The target is an ArsR family transcriptional regulator from Pseudomonadota.

Target sequence: MNPEVMRASSAQAARVMQLLSHPDRLLILCLLSEGEFTVGEIEQRLELHQPMLSQHLNRLRQQNLVSTRREGKYIHYQLADERTEKIMNLLYSLYCHNAKSVETSV

Starting minibinder, 73 residues: MSPEEIKKLEEKKELIEILLYAASTILAELLAGIAEDIPPEFNTPETRQFFRDAIAPLTKMYEETVAKLEAAQ

Structure prediction before any mutation:
Amino acid sequence: MNPEVMRASSAQAARVMQLLSHPDRLLILCLLSEGEFTVGEIEQRLELHQPMLSQHLNRLRQQNLVSTRREGKYIHYQLADERTEKIMNLLYSLYCHNAKSVETSV
Amino acid sequence: MSPEEIKKLEEKKELIEILLYAASTILAELLAGIAEDIPPEFNTPETRQFFRDAIAPLTKMYEETVAKLEAAQ
């Protein structure tokens, strides 16, 4: 891997790790590793309340860790790209353990 | 081991290296009190433990991945 690619990849990984150190953002990224969810679904599944949920999602979006997809009047959140997905797949067993161990049989 | 499986292990090894570098660097900066990108109020024992907790498991994953690659040689 050339040095510029390594530096850029390390910077994104550092941003992921830094953002994950907040408990609510950890839960959000763990959930989004499982698929796409609307804001209402995230709020219900994680029992996170406004306005903090929107603040976390905006910060994750500004850092290019999540993206949105419009479906009619609903906005779905998902992990932003393949690189973010690969990072979360490695971290999932470390930090999202309970959710993954329960869901493997489905 | 197929060539595709070897390529996936090499990609995993590189990603683990990147994550270890990130977690170790952030932890070191927090311990030294120079983490400019993290607000001072986040430099707590819980935050430091979050990064510390990643290092041993990521190191084990790295060693296992390297061992699999070496066995395929």
């Amino acid at each position: 891997m050339n040095p510029e690619v390594m530096r850029a990849s390390s910077a994104q990984a550092a941003r992921v790790m830094q953002l994950l150190s907040h408990p609510d953002r950890l839960l959000i990224l763990c959930l989004l590793s499982e698929g796409e969810f609307t804001v209402g679904e995230i709020e219900q599944r994680l029992e996170l309340h406004q306005p903090m949920l929107s603040q976390h999602l905006n910060r994750l979006r500004q850092q290019n860790l999540v993206s949105t997809r419009r479906e009619g009047k609903y906005i779905h959140y998902q992990l932003a790209d393949e690189r973010t997905e690969k990072i979360m797949n490695l971290l999932y067993s470390l930090y999202c353990h309970n959710a993954k161990s329960v869901e493997t049989s489905v | 081991m197929s060539p595709e499986e070897i390529k996936k292990l090499e990609e995993k090894k590189e990603l683990i290296e990147i994550l270890l570098y990130a977690a170790s660097t952030i932890l070191a900066e927090l311990l030294a009190g120079i983490a400019e990108d993290i607000p001072p109020e986040f430099n707590t024992p819980e935050t430091r433990q979050f990064f510390r907790d990643a290092i041993a498991p990521l190191t084990k994953m790295y060693e296992e991945t390297v061992a699999k690659l070496e066995a395929a040689q």

All structures and binding outcomes described here are computed, not measured.

The first step, I16→L, is predicted to be a regression from the starting design, which serves as the parent until a variant beats it. I16, in the binder's first helix, rests against target L90. With leucine there, the complex cannot be modelled with confidence, so there are no new contacts to compare. The two side chains are equal in size, which suggests that shape matters here. I16 stays.

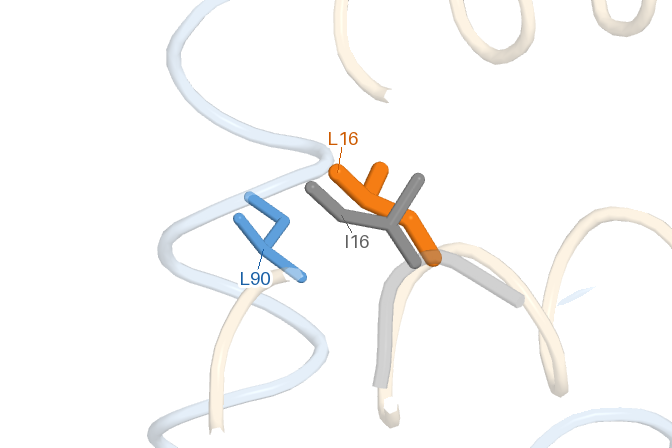
Binder I16→L beside target L90, with the old side chain in gray, the new one in orange and the target in blue. The close-ups each come from a single predicted structure, whose polar contacts are dashed; the discussion ignores those that don't recur across predictions.

The binder carrying A22→F falls far short of the parent in predicted binding. A22, also in the first helix, lies against target A13 and A14, and the phenylalanine variant has no reliable placement on the target. Alanines facing each other let helices approach closely, so there is probably no room for a ring. A22 is retained.

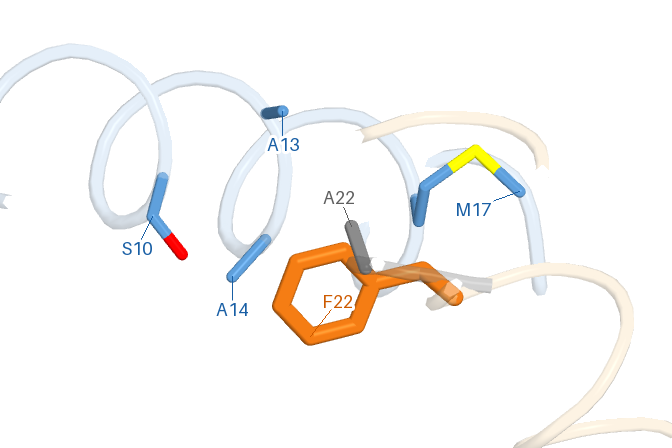
Binder A22→F with target S10, A13, A14 and M17.

As far as predicted binding goes, F42→E is beneficial. In the binder's loop, F42 leans on target H22, whereas glutamate forms salt bridges with target R25 and R59. Binder P39 also comes against R59, although binder K12 leaves target L90 and binder F50 loses a backbone hydrogen bond to target Y95. An acid appears to suit this positively charged patch better than an aromatic ring does. This variant becomes the parent.

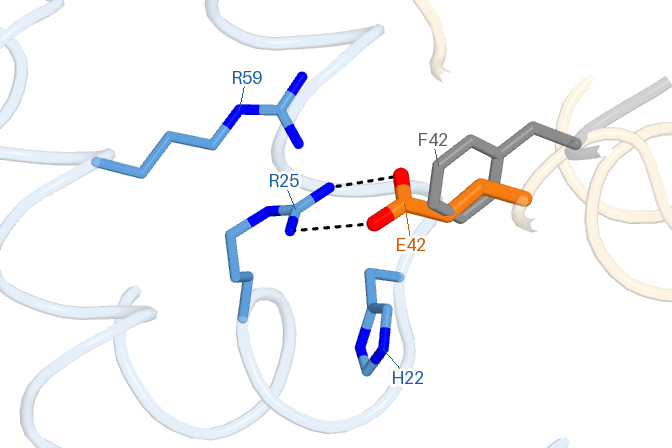
Binder F42→E with target H22, R25 and R59.

Next, F50→Y sets computed binding back from the parent. In the binder's second helix, either ring sits against target L20, S21 and Y95, so the contacts do not explain the loss. One possibility is that tyrosine's hydroxyl is costly to pull out of water into this site. The change is dropped.

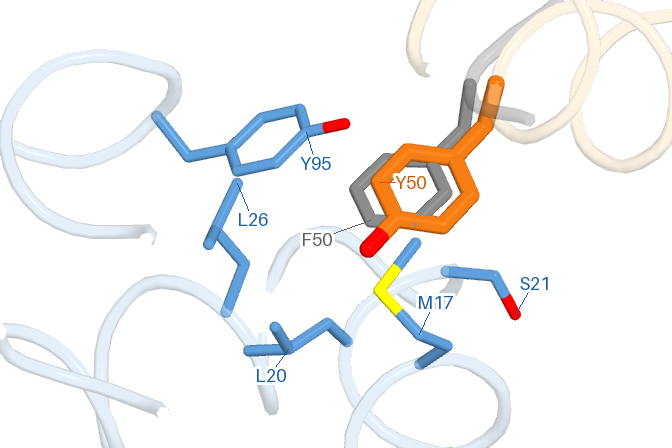
Binder F50→Y with target M17, L20, S21, L26 and Y95.

With E46→K, the binder roughly matches the parent in predicted binding. Neither side chain at this second-helix position keeps a lasting contact with the target, which probably explains why reversing the charge matters so little. Binder F50 regains its backbone hydrogen bond to target Y95, without evident benefit. The parent keeps E46.

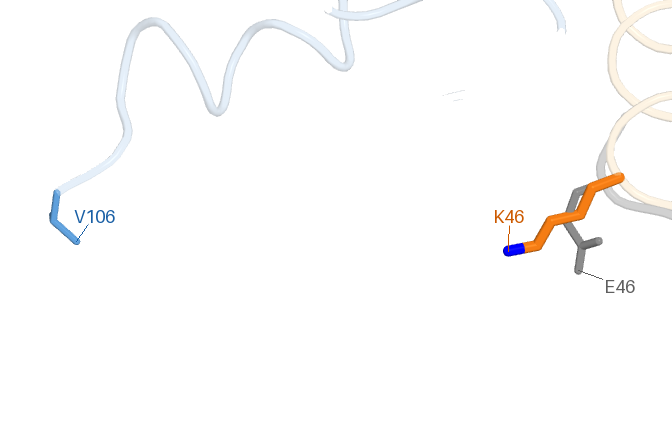
Binder E46→K with target V106.

For modelled binding, L58→A is detrimental. Alanine still touches target L94 from the second helix, as leucine does, and the backbone hydrogen bond from binder F50 to target Y95 appears again. In the first helix, however, binder L15 loses target I87 and binder L19 loses target A13. Leucine's bulk may therefore help seat the neighboring helix as well as its own. L58 stays.

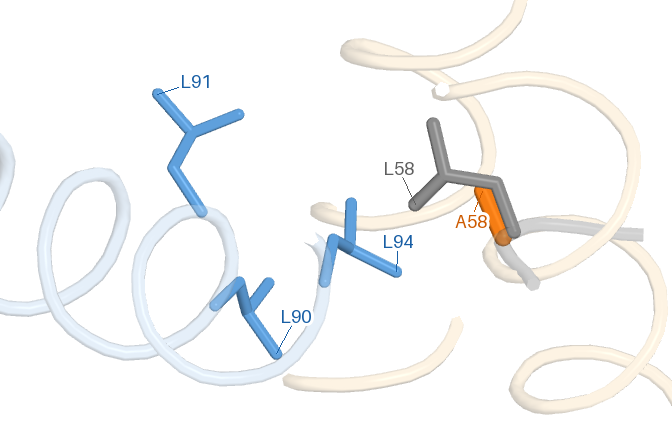
Binder L58→A with target L90, L91 and L94.

The step D53→E brings essentially no change from the parent in predicted binding. Position 53, in the binder's second helix, has no persistent target partner before or after. Lengthening the side chain by a carbon while keeping its charge apparently offers the target nothing new, and D53 remains.

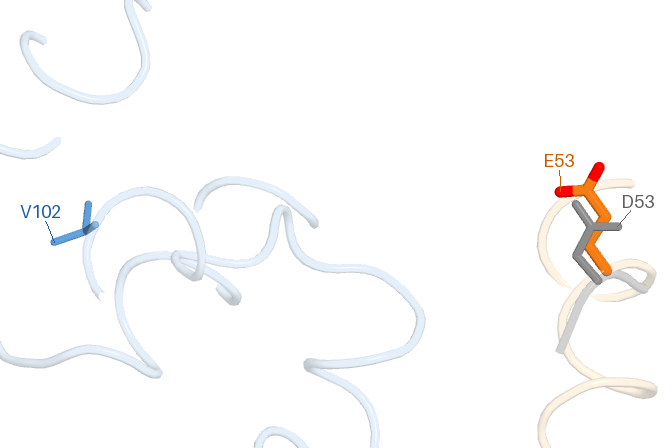
Binder D53→E with target V102.

The variant with D37→G is predicted to outperform the parent. D37, in the binder's loop, lies against target Q18 and makes a backbone hydrogen bond to target R59, while glycine only grazes Q18. No new contact accounts for the gain. Glycine allows backbone angles that other residues disfavor, so the loop may settle with less strain. G37 joins E42 in the parent.

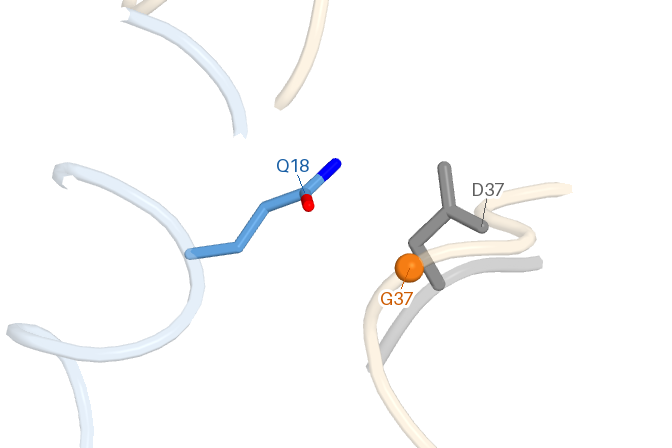
Binder D37→G with target Q18.

Where computed binding is concerned, A23→T is helpful. Both alanine and threonine only brush target M17 from the first helix. The differences lie nearby, as binder F50 now reaches M17 and binder L19 gives up target L90. The larger, branched threonine may act indirectly, by adjusting the packing around the methionine. T23 is carried forward.

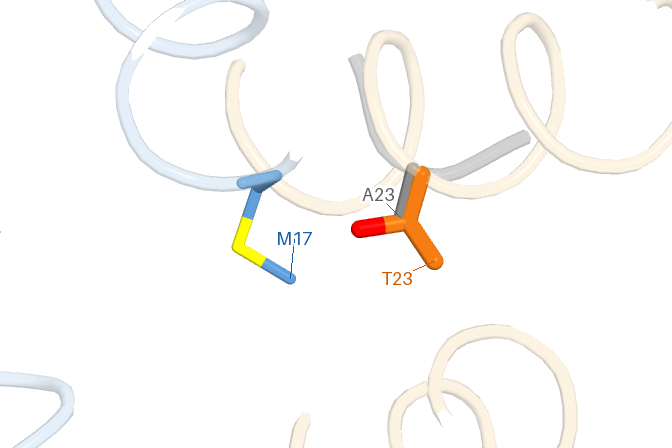
Binder A23→T with target M17.

Tried on this newer parent, F50→Y is a large regression in predicted binding. Tyrosine keeps phenylalanine's contacts with target M17, L20, S21 and Y95, and adds a hydrogen bond to the backbone of M17. An extra hydrogen bond need not be a net gain, since both partners must give up water and hold a suitable geometry. Those costs may outweigh the bond here. F50 stays.

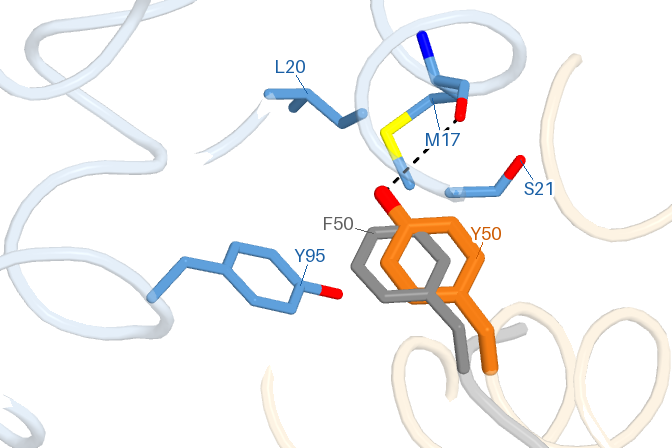
Binder F50→Y with target M17, L20, S21 and Y95.

Carrying P3→E, the binder is expected to bind about as well as the parent. This position, at the beginning of the first helix, makes no sustained contact with the target as either residue. Binder Y21 loses touch with target S10, at no apparent cost. The change is not kept.

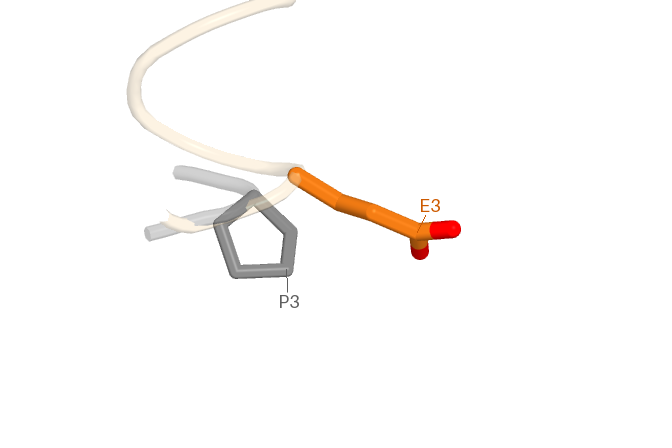
Binder P3→E, with no target residue near enough to be drawn.

In terms of predicted affinity, E14→F is about neutral. E14, in the first helix, meets target M1, and phenylalanine extends that contact to target M6 and S9. Binder I18 also gains target A13, while binder L19 takes over from L15 against target I87. Covering more of the target's N-terminal end seems to add little, so a broader interface is not automatically a better one. E14 remains.

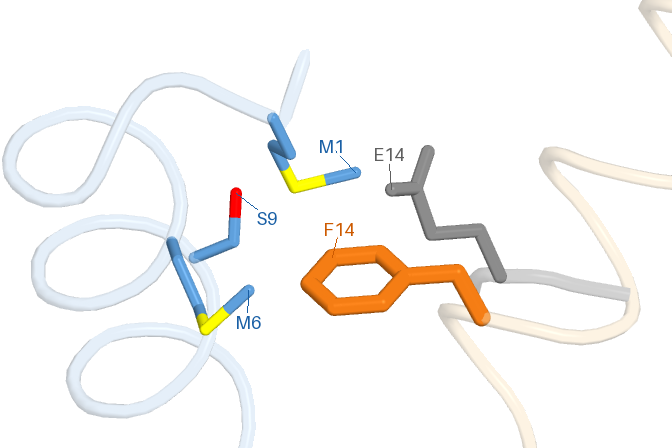
Binder E14→F with target M1, M6 and S9.

The reversal E42→F puts computed binding far below the parent's. The loop trades its salt bridges with target R25 and R59 for a ring resting on target Q18, and binder P39 separates from R59. Binder L19 recovers target L90, which evidently does not compensate. The result supports the reading that charge pairing is what makes this position valuable, and E42 stays.

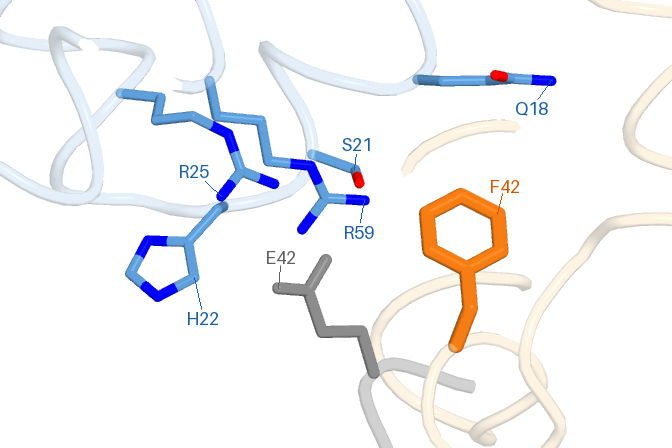
Binder E42→F with target Q18, S21, H22, R25 and R59.

A binder with both E42→Y and T47→E underperforms the parent in modelled binding. Tyrosine loses the salt bridges to target R25 and R59 and only skims target Q18. In the second helix, E47 forms a hydrogen bond to target S21, which threonine scarcely reaches. Binder F51 gains Q18, while binder I38 and P39 lose Q18 and R59 respectively. The missing salt bridges are a plausible cause, but this step cannot separate the two changes. Neither is kept.

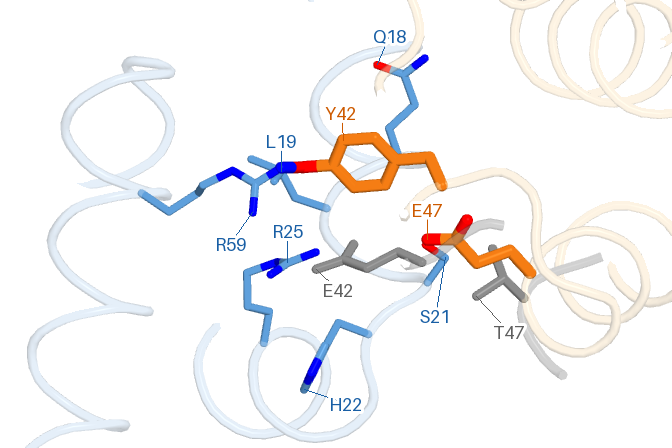
Binder E42→Y and T47→E with target Q18, S21, H22, R25 and R59.

As for A54→K, its predicted effect on binding is strongly detrimental. A54, in the second helix, lightly touches target M17 and Y95. Lysine presses against Y95, and binder F50 loses its contact with M17. A long, charged side chain probably crowds this largely nonpolar spot and disturbs the ring one helical turn away. The change is dropped.

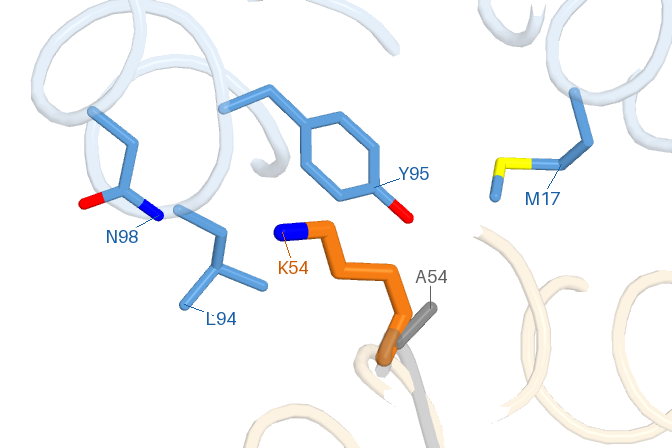
Binder A54→K with target M17, L94, Y95 and N98.

Together, I18→E and A54→S give a predicted improvement on the parent. In the first helix, I18 lies against target S9 and S10, whereas glutamate keeps S9 and forms a salt bridge with target R83. Serine replaces alanine's faint contacts with a hydrogen bond to target Y95, while adding little bulk. Binder E42 gains target H22, and binder E14, Y21 and A22 lose target M1, S10 and A13 respectively. Either new polar interaction could help, but neither change is tested alone. Both enter the parent.

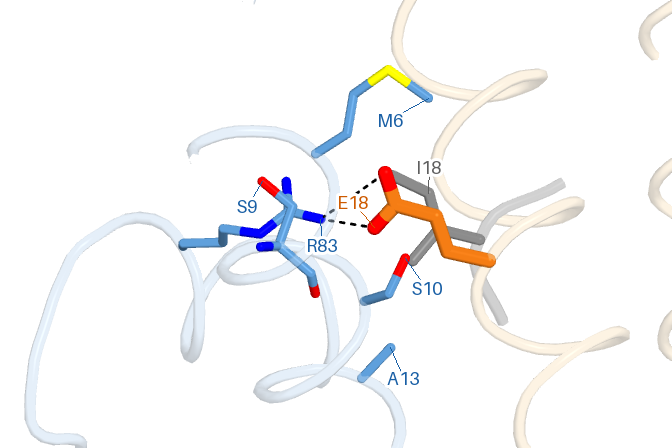
Binder I18→E with target M6, S9, S10, A13 and R83.

When this parent takes E42→F, the variant trails it by a wide margin in predicted binding. Glutamate's contact with target H22 and its salt bridges to R25 and R59 give way to a ring against target Q18 and S21. Binder K12 also loses target L90. The polar contacts added elsewhere apparently cannot stand in for the loop's acid, so E42 is retained.

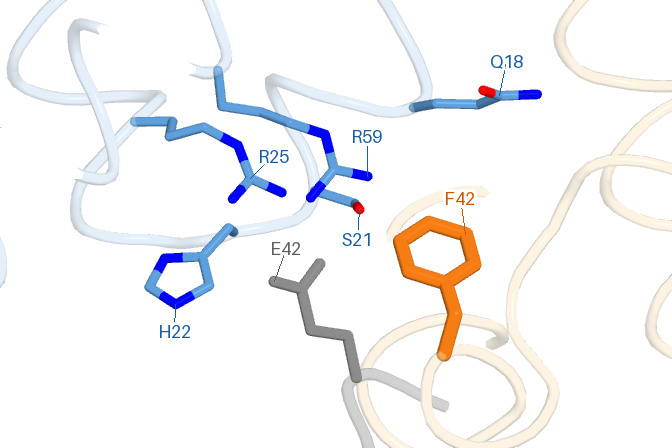
Binder E42→F with target Q18, S21, H22, R25 and R59.

For computed affinity, F50→L is unfavorable. Phenylalanine spans target M17, L20, S21 and Y95, but leucine reaches only L20 and Y95. Other contacts shift too: binder A22 and T23 settle against M17, and target L90 gains binder L19 while losing binder I16 and M61. Taken with the tyrosine results, this suggests a site that prefers a full ring without a polar tip. F50 stays.

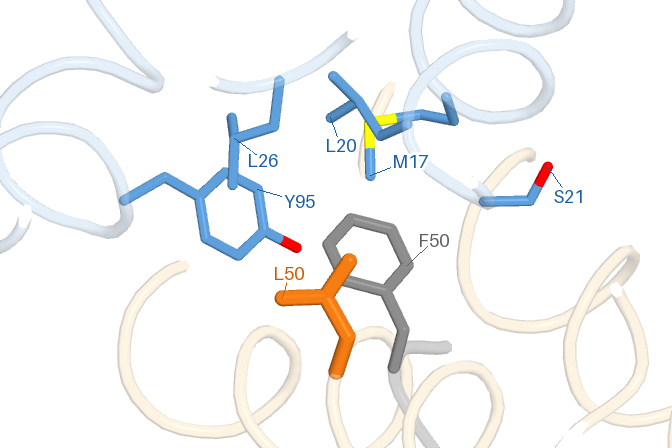
Binder F50→L with target M17, L20, S21, L26 and Y95.

The change T47→I is a predicted step down from the parent. Isoleucine makes fuller contact with target S21 than threonine's glancing one, but binder E42 loses target H22. A larger side chain here may nudge the neighboring loop out of position, though the contacts do not establish that. T47 remains.

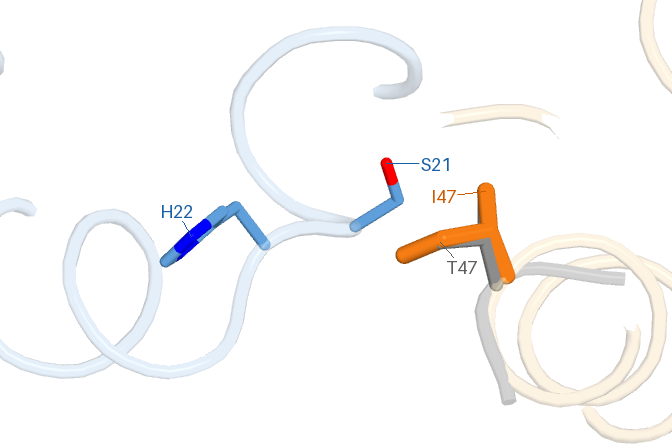
Binder T47→I with target S21 and H22.

The best design in the series carries I18→E, A23→T, D37→G, F42→E and A54→S. It ranks far above the start in predicted binding, and its interface is modelled with confidence.

Its sequence: MSPEEIKKLEEKKELIEELLYATSTILAELLAGIAEGIPPEENTPETRQFFRDSIAPLTKMYEETVAKLEAAQ

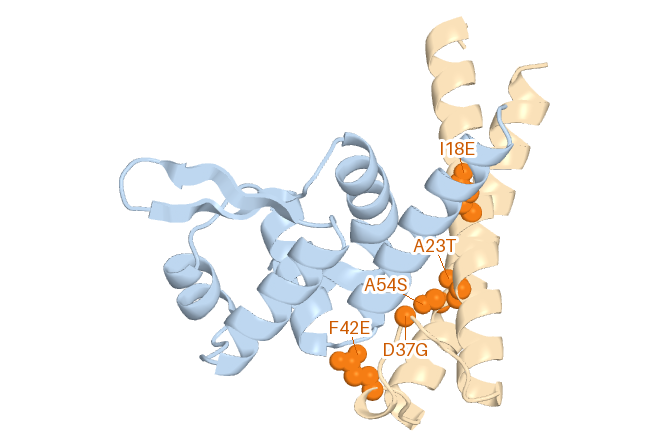
The whole final complex, with the target in pale blue, the binder in pale orange and the side chains that differ from the start as orange spheres.

Against this target, the predictions favor a nonpolar helical face supported by well-placed acids. In the binder's first helix, L15, I16 and L19 together cover target A13, M17, I87, L90 and L91, while the small A22 fits against target A14. In the second, F50 spans target M17, L20, S21 and Y95 with F51 alongside, and binder P57, L58 and M61 gather around target L94. The best-supported polar preference is glutamate at binder position 42, paired with target R25 and R59. Glycine at 37 and threonine at 23 are also favored, perhaps indirectly. So is the combination of E18, facing target R83, and S54, facing target Y95.

The predictions argue against an aromatic residue at binder position 42, bulk at 22 and a long, charged side chain at 54. They also disfavor tyrosine or leucine at 50, leucine at 16, isoleucine at 47 and trimming 58 to alanine. The changes tried at 3, 14, 46 and 53 leave computed binding about the same, so these positions appear to offer the most freedom.